Engineer: The target is the penicillinase repressor from Planctomycetaceae, possibly just one domain of it.

Target sequence: MPPKQYHVTDTELLVLQVLWERSRATTREVCDEIYPEGSTSQYYTVQKLLERLESRNCVERDRSQRVHIFSATIDRETLIQERLRGLSDSLCGGSVIPMLTGLIQMRRWTTAEQKQLNQLLEEVSGKKSKRN

Starting nanobody, numbered sequentially along the chain: QVQLQQSGGGLVQAGGSLRLSCAASGRTSRIATTGWFRQAPGKEREFVGGINIRFGITTYADSVRGRFTISRDDAKATVYLQMNSLKPEDTAVYYCATKVRDYSGGEEELTRIWGQGTQVTVSS

Computed backbone of the complex, before any changes:
């Protein structure tokens, strides 16, 4: 039953970022985090965004209390992968290598980041040499 | 533990411009939004406009849309309100206010901190 291969709009991403940071939030709490005044029209805009995300299985709603509480069901890593796939398809001919090359060349990497990257490459390739 | 310092008010002729500043100090990384409010004599305080710091989204009350612009300087932790085409009905005390994230109760709460206010007077 997984929700696959759908585009999250930039405004829906704002809502997801609040949910990832707070773990659980009401519509009012999301609205107040995003907007300085949090007007009635902004509240209903946020409610519609939450409902669209819910319909696409990116968010779930706990209806057990009077005020409904939302939480994200899609994680940040999954959404990053989907965004990168779309970018790869549109700009890189479906290859991820030009994007990886660009990212690696844009900045210096800490020793910790290098270690994480190497570990990820080993996991992806299935290469885990046993050493004694 | 955020403090706000306002500056930039004063007297200006109708049609003129002023720029208000709202400089934050303290734990400024905790600021979620900054808003501008105004209160004319005998009236309730009303929202003028504001900005979400993380996402850069600005909003404006209908009465100032197109005439006022909010900008920021993140290095100075300062938000500006550029007021153009000023009208006598814009005369008010202007306040900046921030919503600040507070985690002391175990969950995130937003608390609002107010600046001291600055008088803007628009003469005909």
């Amino acid at each position: 039953m997984p929700p696959k291969q759908y585009h999250v709009t930039d405004t829906e991403l704002l809502v997801l970022q609040v949910l990832w940071e707070r773990s659980r939030a009401t519509t009012r709490e999301v609205c107040d985090e995003i907007y300085p005044e949090g007007s009635t029209s902004q509240y209903y805009t946020v409610q519609k965004l939450l409902e669209r995300l819910e319909s696409r299985n990116c968010v779930e709603r706990d209806r057990s209390q009077r005020v409904h509480i939302f939480s994200a069901t899609i994680d940040r890593e999954t959404l990053i992968q989907e965004r990168l796939r779309g970018l790869s398809d549109s700009l890189c001919g479906g290859s991820v290598i030009p994007m990886l090359t660009g990212l690696i060349q844009m900045r210096r990497w800490t020793t910790a980041e290098q270690k994480q990257l190497n570990q990820l490459l080993e996991e992806v390739s299935g290469k885990k040499s046993k050493r004694n | 533990q955020v403090q706000l310092q306002q500056s930039g008010g004063g007297l200006v002729q109708a049609g003129g411009s002023l720029r208000l500043s709202c400089a934050a100090s303290g734990r400024t990384s905790r600021i979620a939004t900054t808003g501008w409010f105004r209160q004319a004599p005998g009236k309730e305080r009303e929202f003028v406009g504001g900005i979400n710091i993380r996402f850069g989204i600005t909003t404006y009350a209908d009465s100032v849309r197109g005439r006022f612009t909010i900008s920021r300087d993140d290095a100075k932790a300062t938000v500006y309100l550029q007021m153009n085409s000023l009208k006598p009905e814009d005369t008010a005390v202007y306040y900046c206010a921030t919503k600040v994230r507070d985690y002391s109760g175990g969950e995130e709460e937003l608390t609002r901190i107010w600046g001291q206010g600055t008088q803007v007077t628009v003469s005909s």

Analyst: All structures and binding changes here are computational predictions, and none is confirmed by measurement.

Engineer: What does F55G do? In the nanobody's CDR2, F55 lies against target L14 and Q17.

Analyst: The variant scores above the starting design and becomes the parent sequence. Glycine only grazes L14, but nearby, binder N52 now meets target L14 and binder R54 meets target Q17. Removing the ring may let the loop settle closer to this helix.

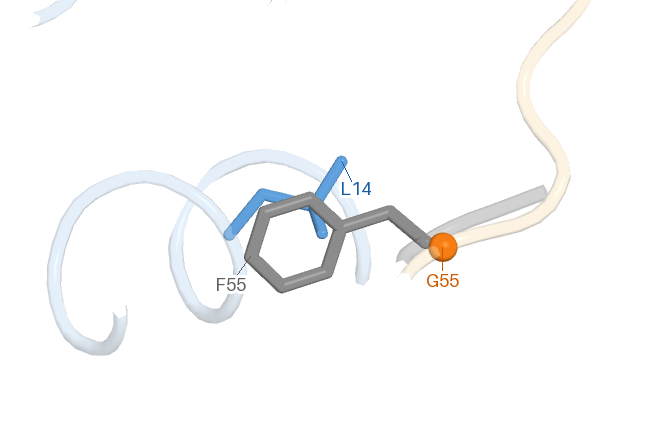
F55G beside target L14, with the old binder overlaid on the new pose, the old side chain in gray, the new residue in orange and the target in blue. Only one of the repeated predictions is pictured each time, with dashes for its possible hydrogen bonds; some don't hold up in repeat predictions, and the text doesn't count them.

Engineer: Also in CDR2, I57 rests on target L14. How does I57F fare?

Analyst: Predicted binding is essentially unchanged, so I57 stays. The ring reaches target I34 and Y35 as well as L14, while binder N52 loses its packing against L14 and I34. The gains and losses may cancel.

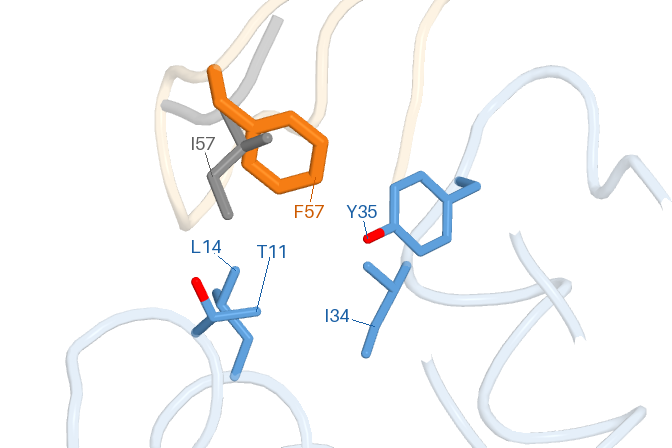
I57F with target T11, L14, I34 and Y35.

Engineer: N52 in CDR2 touches target L14 and I34 and hydrogen-bonds to the I34 backbone. What about N52D?

Analyst: It is predicted to weaken binding greatly. Aspartate keeps only the L14 contact. It lacks asparagine's amide donor, which probably explains the lost hydrogen bond, and it brings a charge to a hydrophobic patch.

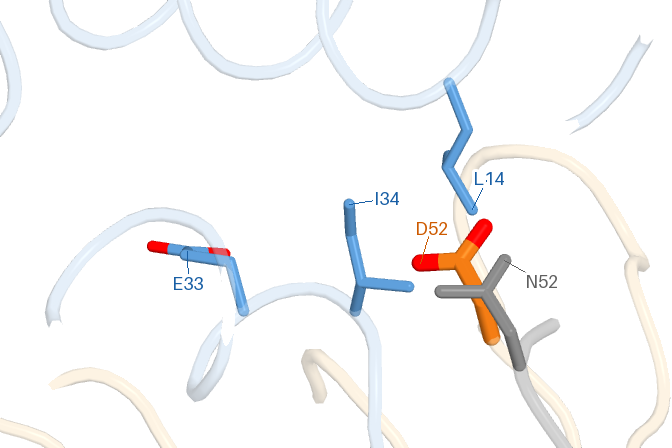
N52D with target L14, E33 and I34.

Engineer: In CDR3, R112 hydrogen-bonds to the backbone of target P36. What happens with R112K?

Analyst: The substitution is predicted to be tolerated, with no gain, and is not kept. Lysine only brushes P36, so the arginine's hydrogen bond seems to contribute little.

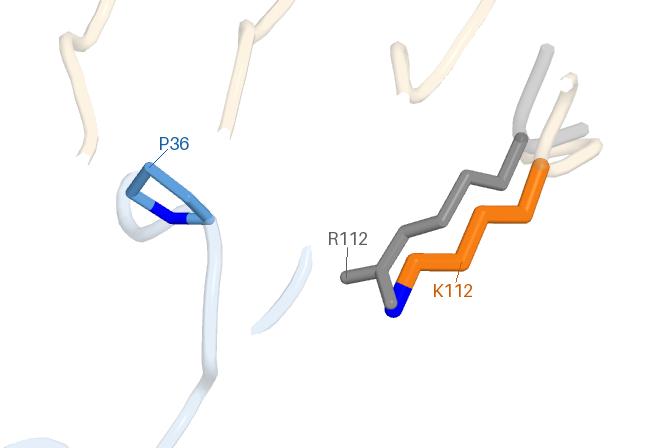
R112K beside target P36.

Engineer: And the same exchange in CDR2, R54K? R54 lies along target L14 and Q17 and forms a salt bridge with E21.

Analyst: Predicted binding is reduced. Lysine keeps the salt bridge and the Q17 contact but loses L14, and binder R101 and Y103 lose their contacts with target E21. Positive charge alone appears insufficient, and arginine's longer, flat-ended side chain may help organize this area.

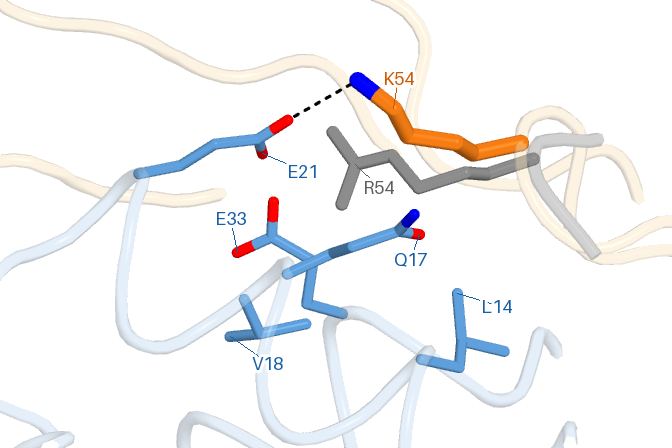
R54K with target L14, Q17, V18, E21 and E33.

Engineer: N52K replaces the CDR2 asparagine that contacts target L14 and bonds to the I34 backbone. How does it compare?

Analyst: It scores far below the parent sequence. Lysine still touches L14 and I34, but the backbone hydrogen bond is gone, as is the one from binder K99 to target D32. With both charges disfavored, the site probably suits a compact, neutral donor.

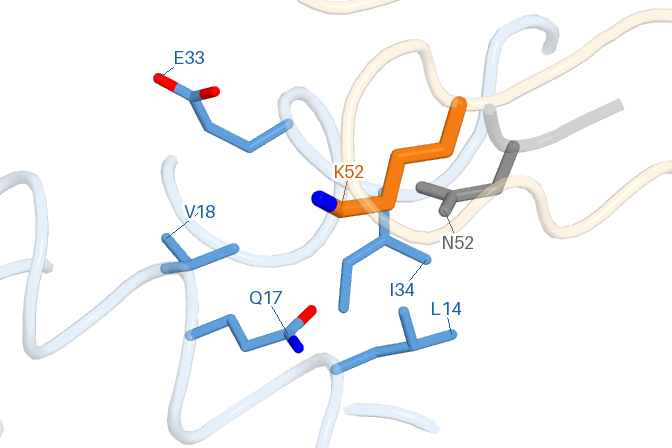
N52K with target L14, Q17, V18, E33 and I34.

Engineer: Binder T34, in CDR1, has only marginal contact with target P36. What does T34D do?

Analyst: It is predicted to impair binding. Aspartate is just as peripheral, while binder T33 loses target Y35 and binder Y103 loses its hydrogen bond to target E21. The cost may be indirect, through a shifted loop or added negative charge near an acidic surface.

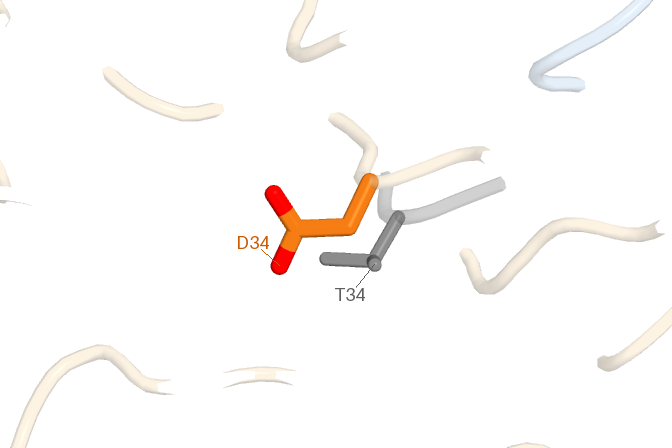
T34D, with no target residue near enough to be drawn.

Engineer: Its neighbor T33 sits against target Y35 and P36. What is the prediction for T33K?

Analyst: The substitution is predicted to be severely damaging. The variant cannot be placed reliably on the target, so its contacts are unknown. A long lysine may simply not fit where threonine meets the target loop.

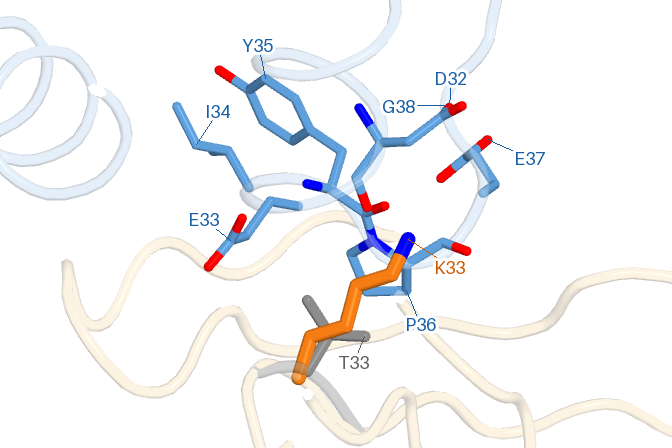
T33K overlaid on the earlier design's pose, with target residues D32 through G38.

Engineer: G55 in CDR2 only skims target L14. How about G55D?

Analyst: Predicted binding is sharply reduced. Aspartate presses against L14, and binder N52 loses its packing with target L14 and I34. Since glycine also outranks phenylalanine, a side chain here probably obstructs the loop's fit, and a charge beside leucine may add to the cost.

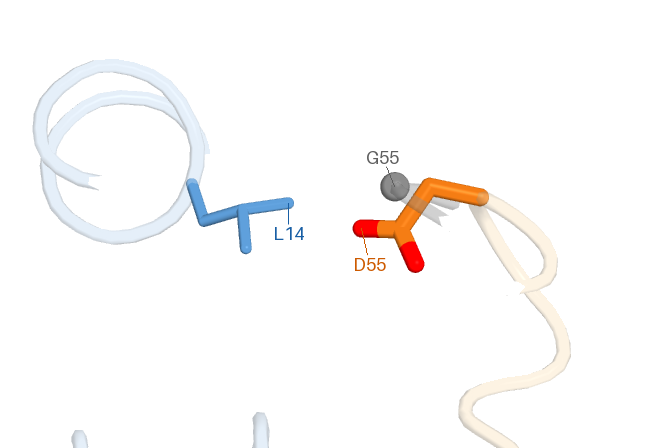
G55D beside target L14.

Engineer: A32 in CDR1 makes glancing contact with target E33. What comes of A32Y?

Analyst: The variant scores far below the parent sequence. Tyrosine hydrogen-bonds to target E21, but binder Y103 loses its own bond to E21, and binder R101 no longer lies against target E33. The large ring may displace CDR3, making the new bond a poor trade.

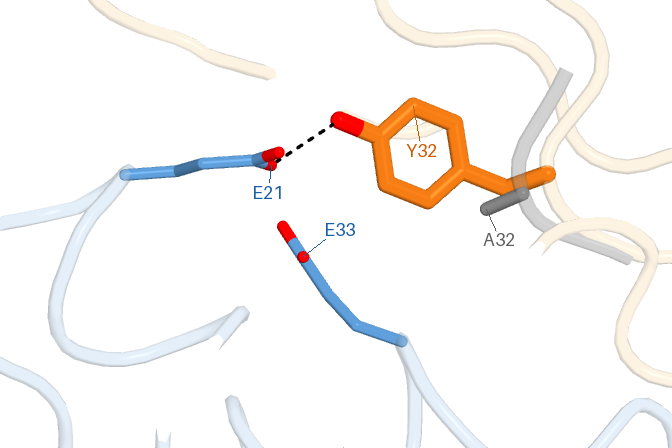
A32Y with target E21 and E33.

Engineer: What about A32V+T59S+R112H? A32 grazes target E33, T59 in CDR2 rests on target Y35, and R112 bonds to the target's P36 backbone.

Analyst: Together they are predicted to weaken binding. V32 makes fuller contact with E33, S59 leaves Y35 and only brushes target E37 and Q42, and H112 has no persistent contact. Losing threonine's methyl group near Y35 could matter, but the combination does not isolate a cause.

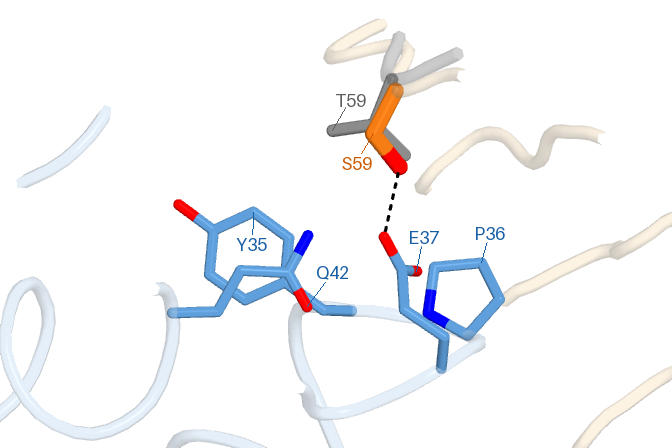
T59S with target Y35, P36, E37 and Q42.

Engineer: K99 in CDR3 lies against target P36 and hydrogen-bonds to the backbone at D32, Y35 and P36. How does K99Y fare?

Analyst: It is predicted to impair binding severely, and no dependable pose emerges. Lysine's ammonium group probably ties together backbone carbonyls where the target helix gives way to a loop, which a bulky tyrosine is unlikely to reproduce.

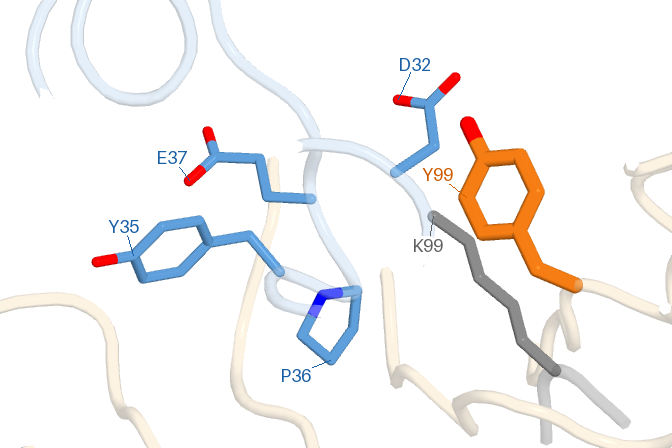
K99Y with target D32, Y35, P36 and E37.

Engineer: E108 in CDR3 touches target R22 and forms a salt bridge with it, while sitting close to target E21 and E33. What does E108Y do?

Analyst: It is predicted to strengthen binding, and the parent sequence becomes F55G+E108Y. Tyrosine lies against E21, R22 and E33 and hydrogen-bonds to E33. Relief from repulsion by those glutamates, along with broader packing, likely outweighs the lost salt bridge.

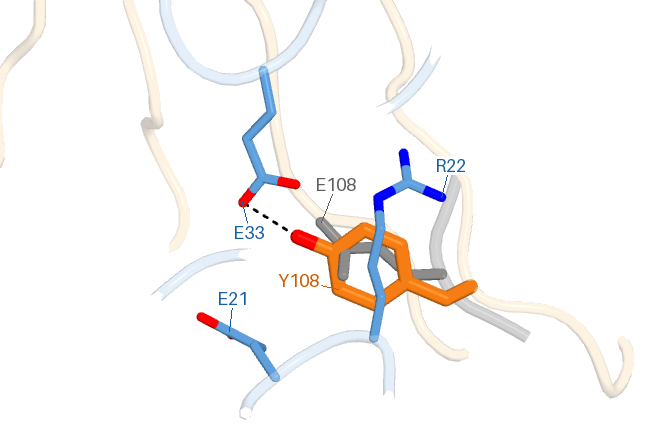
E108Y with target E21, R22 and E33.

Engineer: On that parent sequence, how does I57L compare? The CDR2 isoleucine contacts target L14.

Analyst: It scores about level and is not adopted. Leucine keeps L14 and adds target Y35, while binder R54 loses L14. As with phenylalanine, the position seems to accept another hydrophobic shape without a net gain.

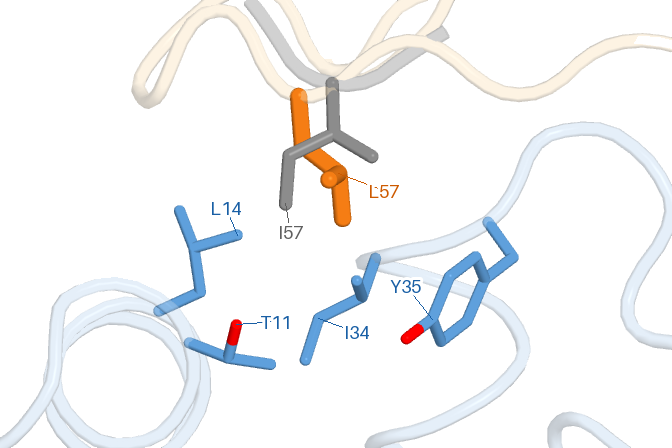
I57L with target T11, L14, I34 and Y35.

Engineer: And R112L, at the CDR3 arginine that bonds to the backbone of target P36?

Analyst: Predicted binding is about the same, and R112 stays. Leucine makes no lasting target contact, which suggests that neither the hydrogen bond nor the positive charge is needed here.

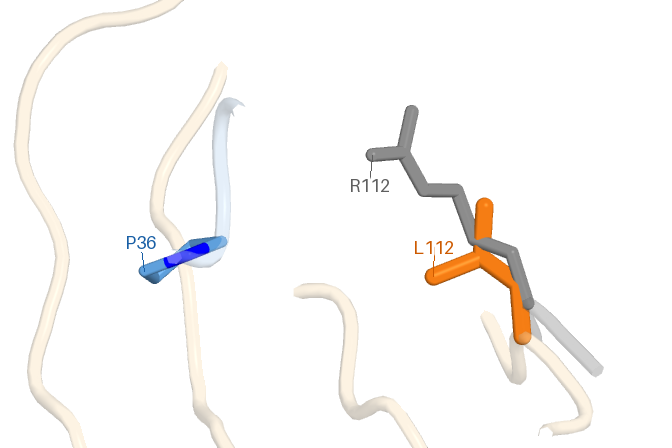
R112L beside target P36.

Engineer: What happens with T34A+I57L+R101K? Binder T34 grazes target P36, I57 rests on target L14, and R101 in CDR3 forms a salt bridge with target E33.

Analyst: The combination is predicted to be advantageous and becomes the parent sequence. K101 forms salt bridges with both target E21 and E33, L57 adds target Y35, and A34 remains peripheral. Framework F47 also gains contact with target P36. Because I57L alone is neutral, the lysine's added salt bridge is a plausible explanation, but it cannot be separated from T34A or a joint effect.

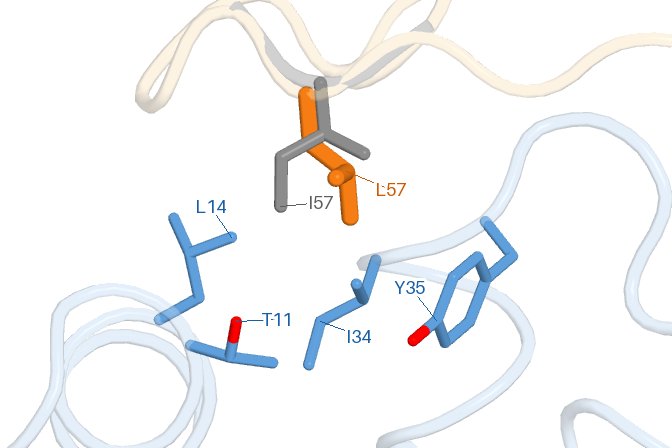
I57L within T34A+I57L+R101K, with target T11, L14, I34 and Y35.

Engineer: Which design is best overall?

Analyst: It is T34A+F55G+I57L+R101K+E108Y, which scores far above the starting design and has a confidently predicted interface.

Final sequence: QVQLQQSGGGLVQAGGSLRLSCAASGRTSRIATAGWFRQAPGKEREFVGGINIRGGLTTYADSVRGRFTISRDDAKATVYLQMNSLKPEDTAVYYCATKVKDYSGGEYELTRIWGQGTQVTVSS

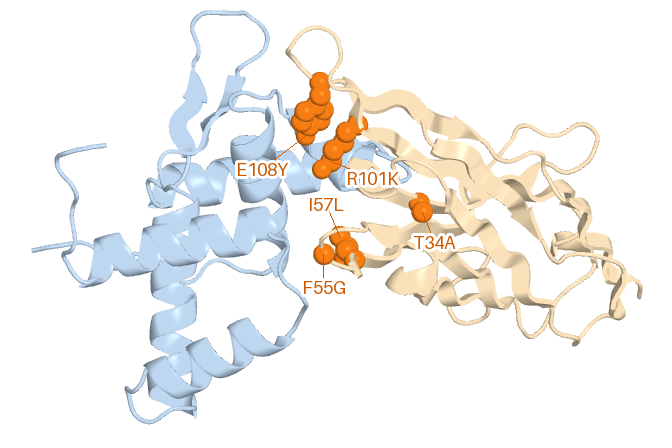
The whole final complex, with the target in pale blue, the binder in pale orange and the side chains that differ from the start as orange spheres.

Engineer: So what does this target want from a binder?

Analyst: The predictions favor hydrogen-bond donors for the target backbone from D32 to P36, particularly binder K99 and a neutral N52, with a compact T33 against the loop. Binder F47 and T59 also line that loop, though their individual value is not established.

Around target L14, they favor glycine at binder position 55, arginine at 54 and a hydrophobic residue at 57, where isoleucine, leucine and phenylalanine perform similarly. Facing target E21, R22 and E33, tyrosine is preferred to glutamate at binder position 108, and the best design also engages those glutamates through K101 and Y103. Binder position 112 is permissive, accepting lysine or leucine.

The predictions disfavor aspartate at binder positions 34, 52 and 55, lysine at 33, 52 and 54, and bulky rings at 32, 55 and 99. On this surface, a new contact seems worthwhile only when it outweighs what it costs its neighbors.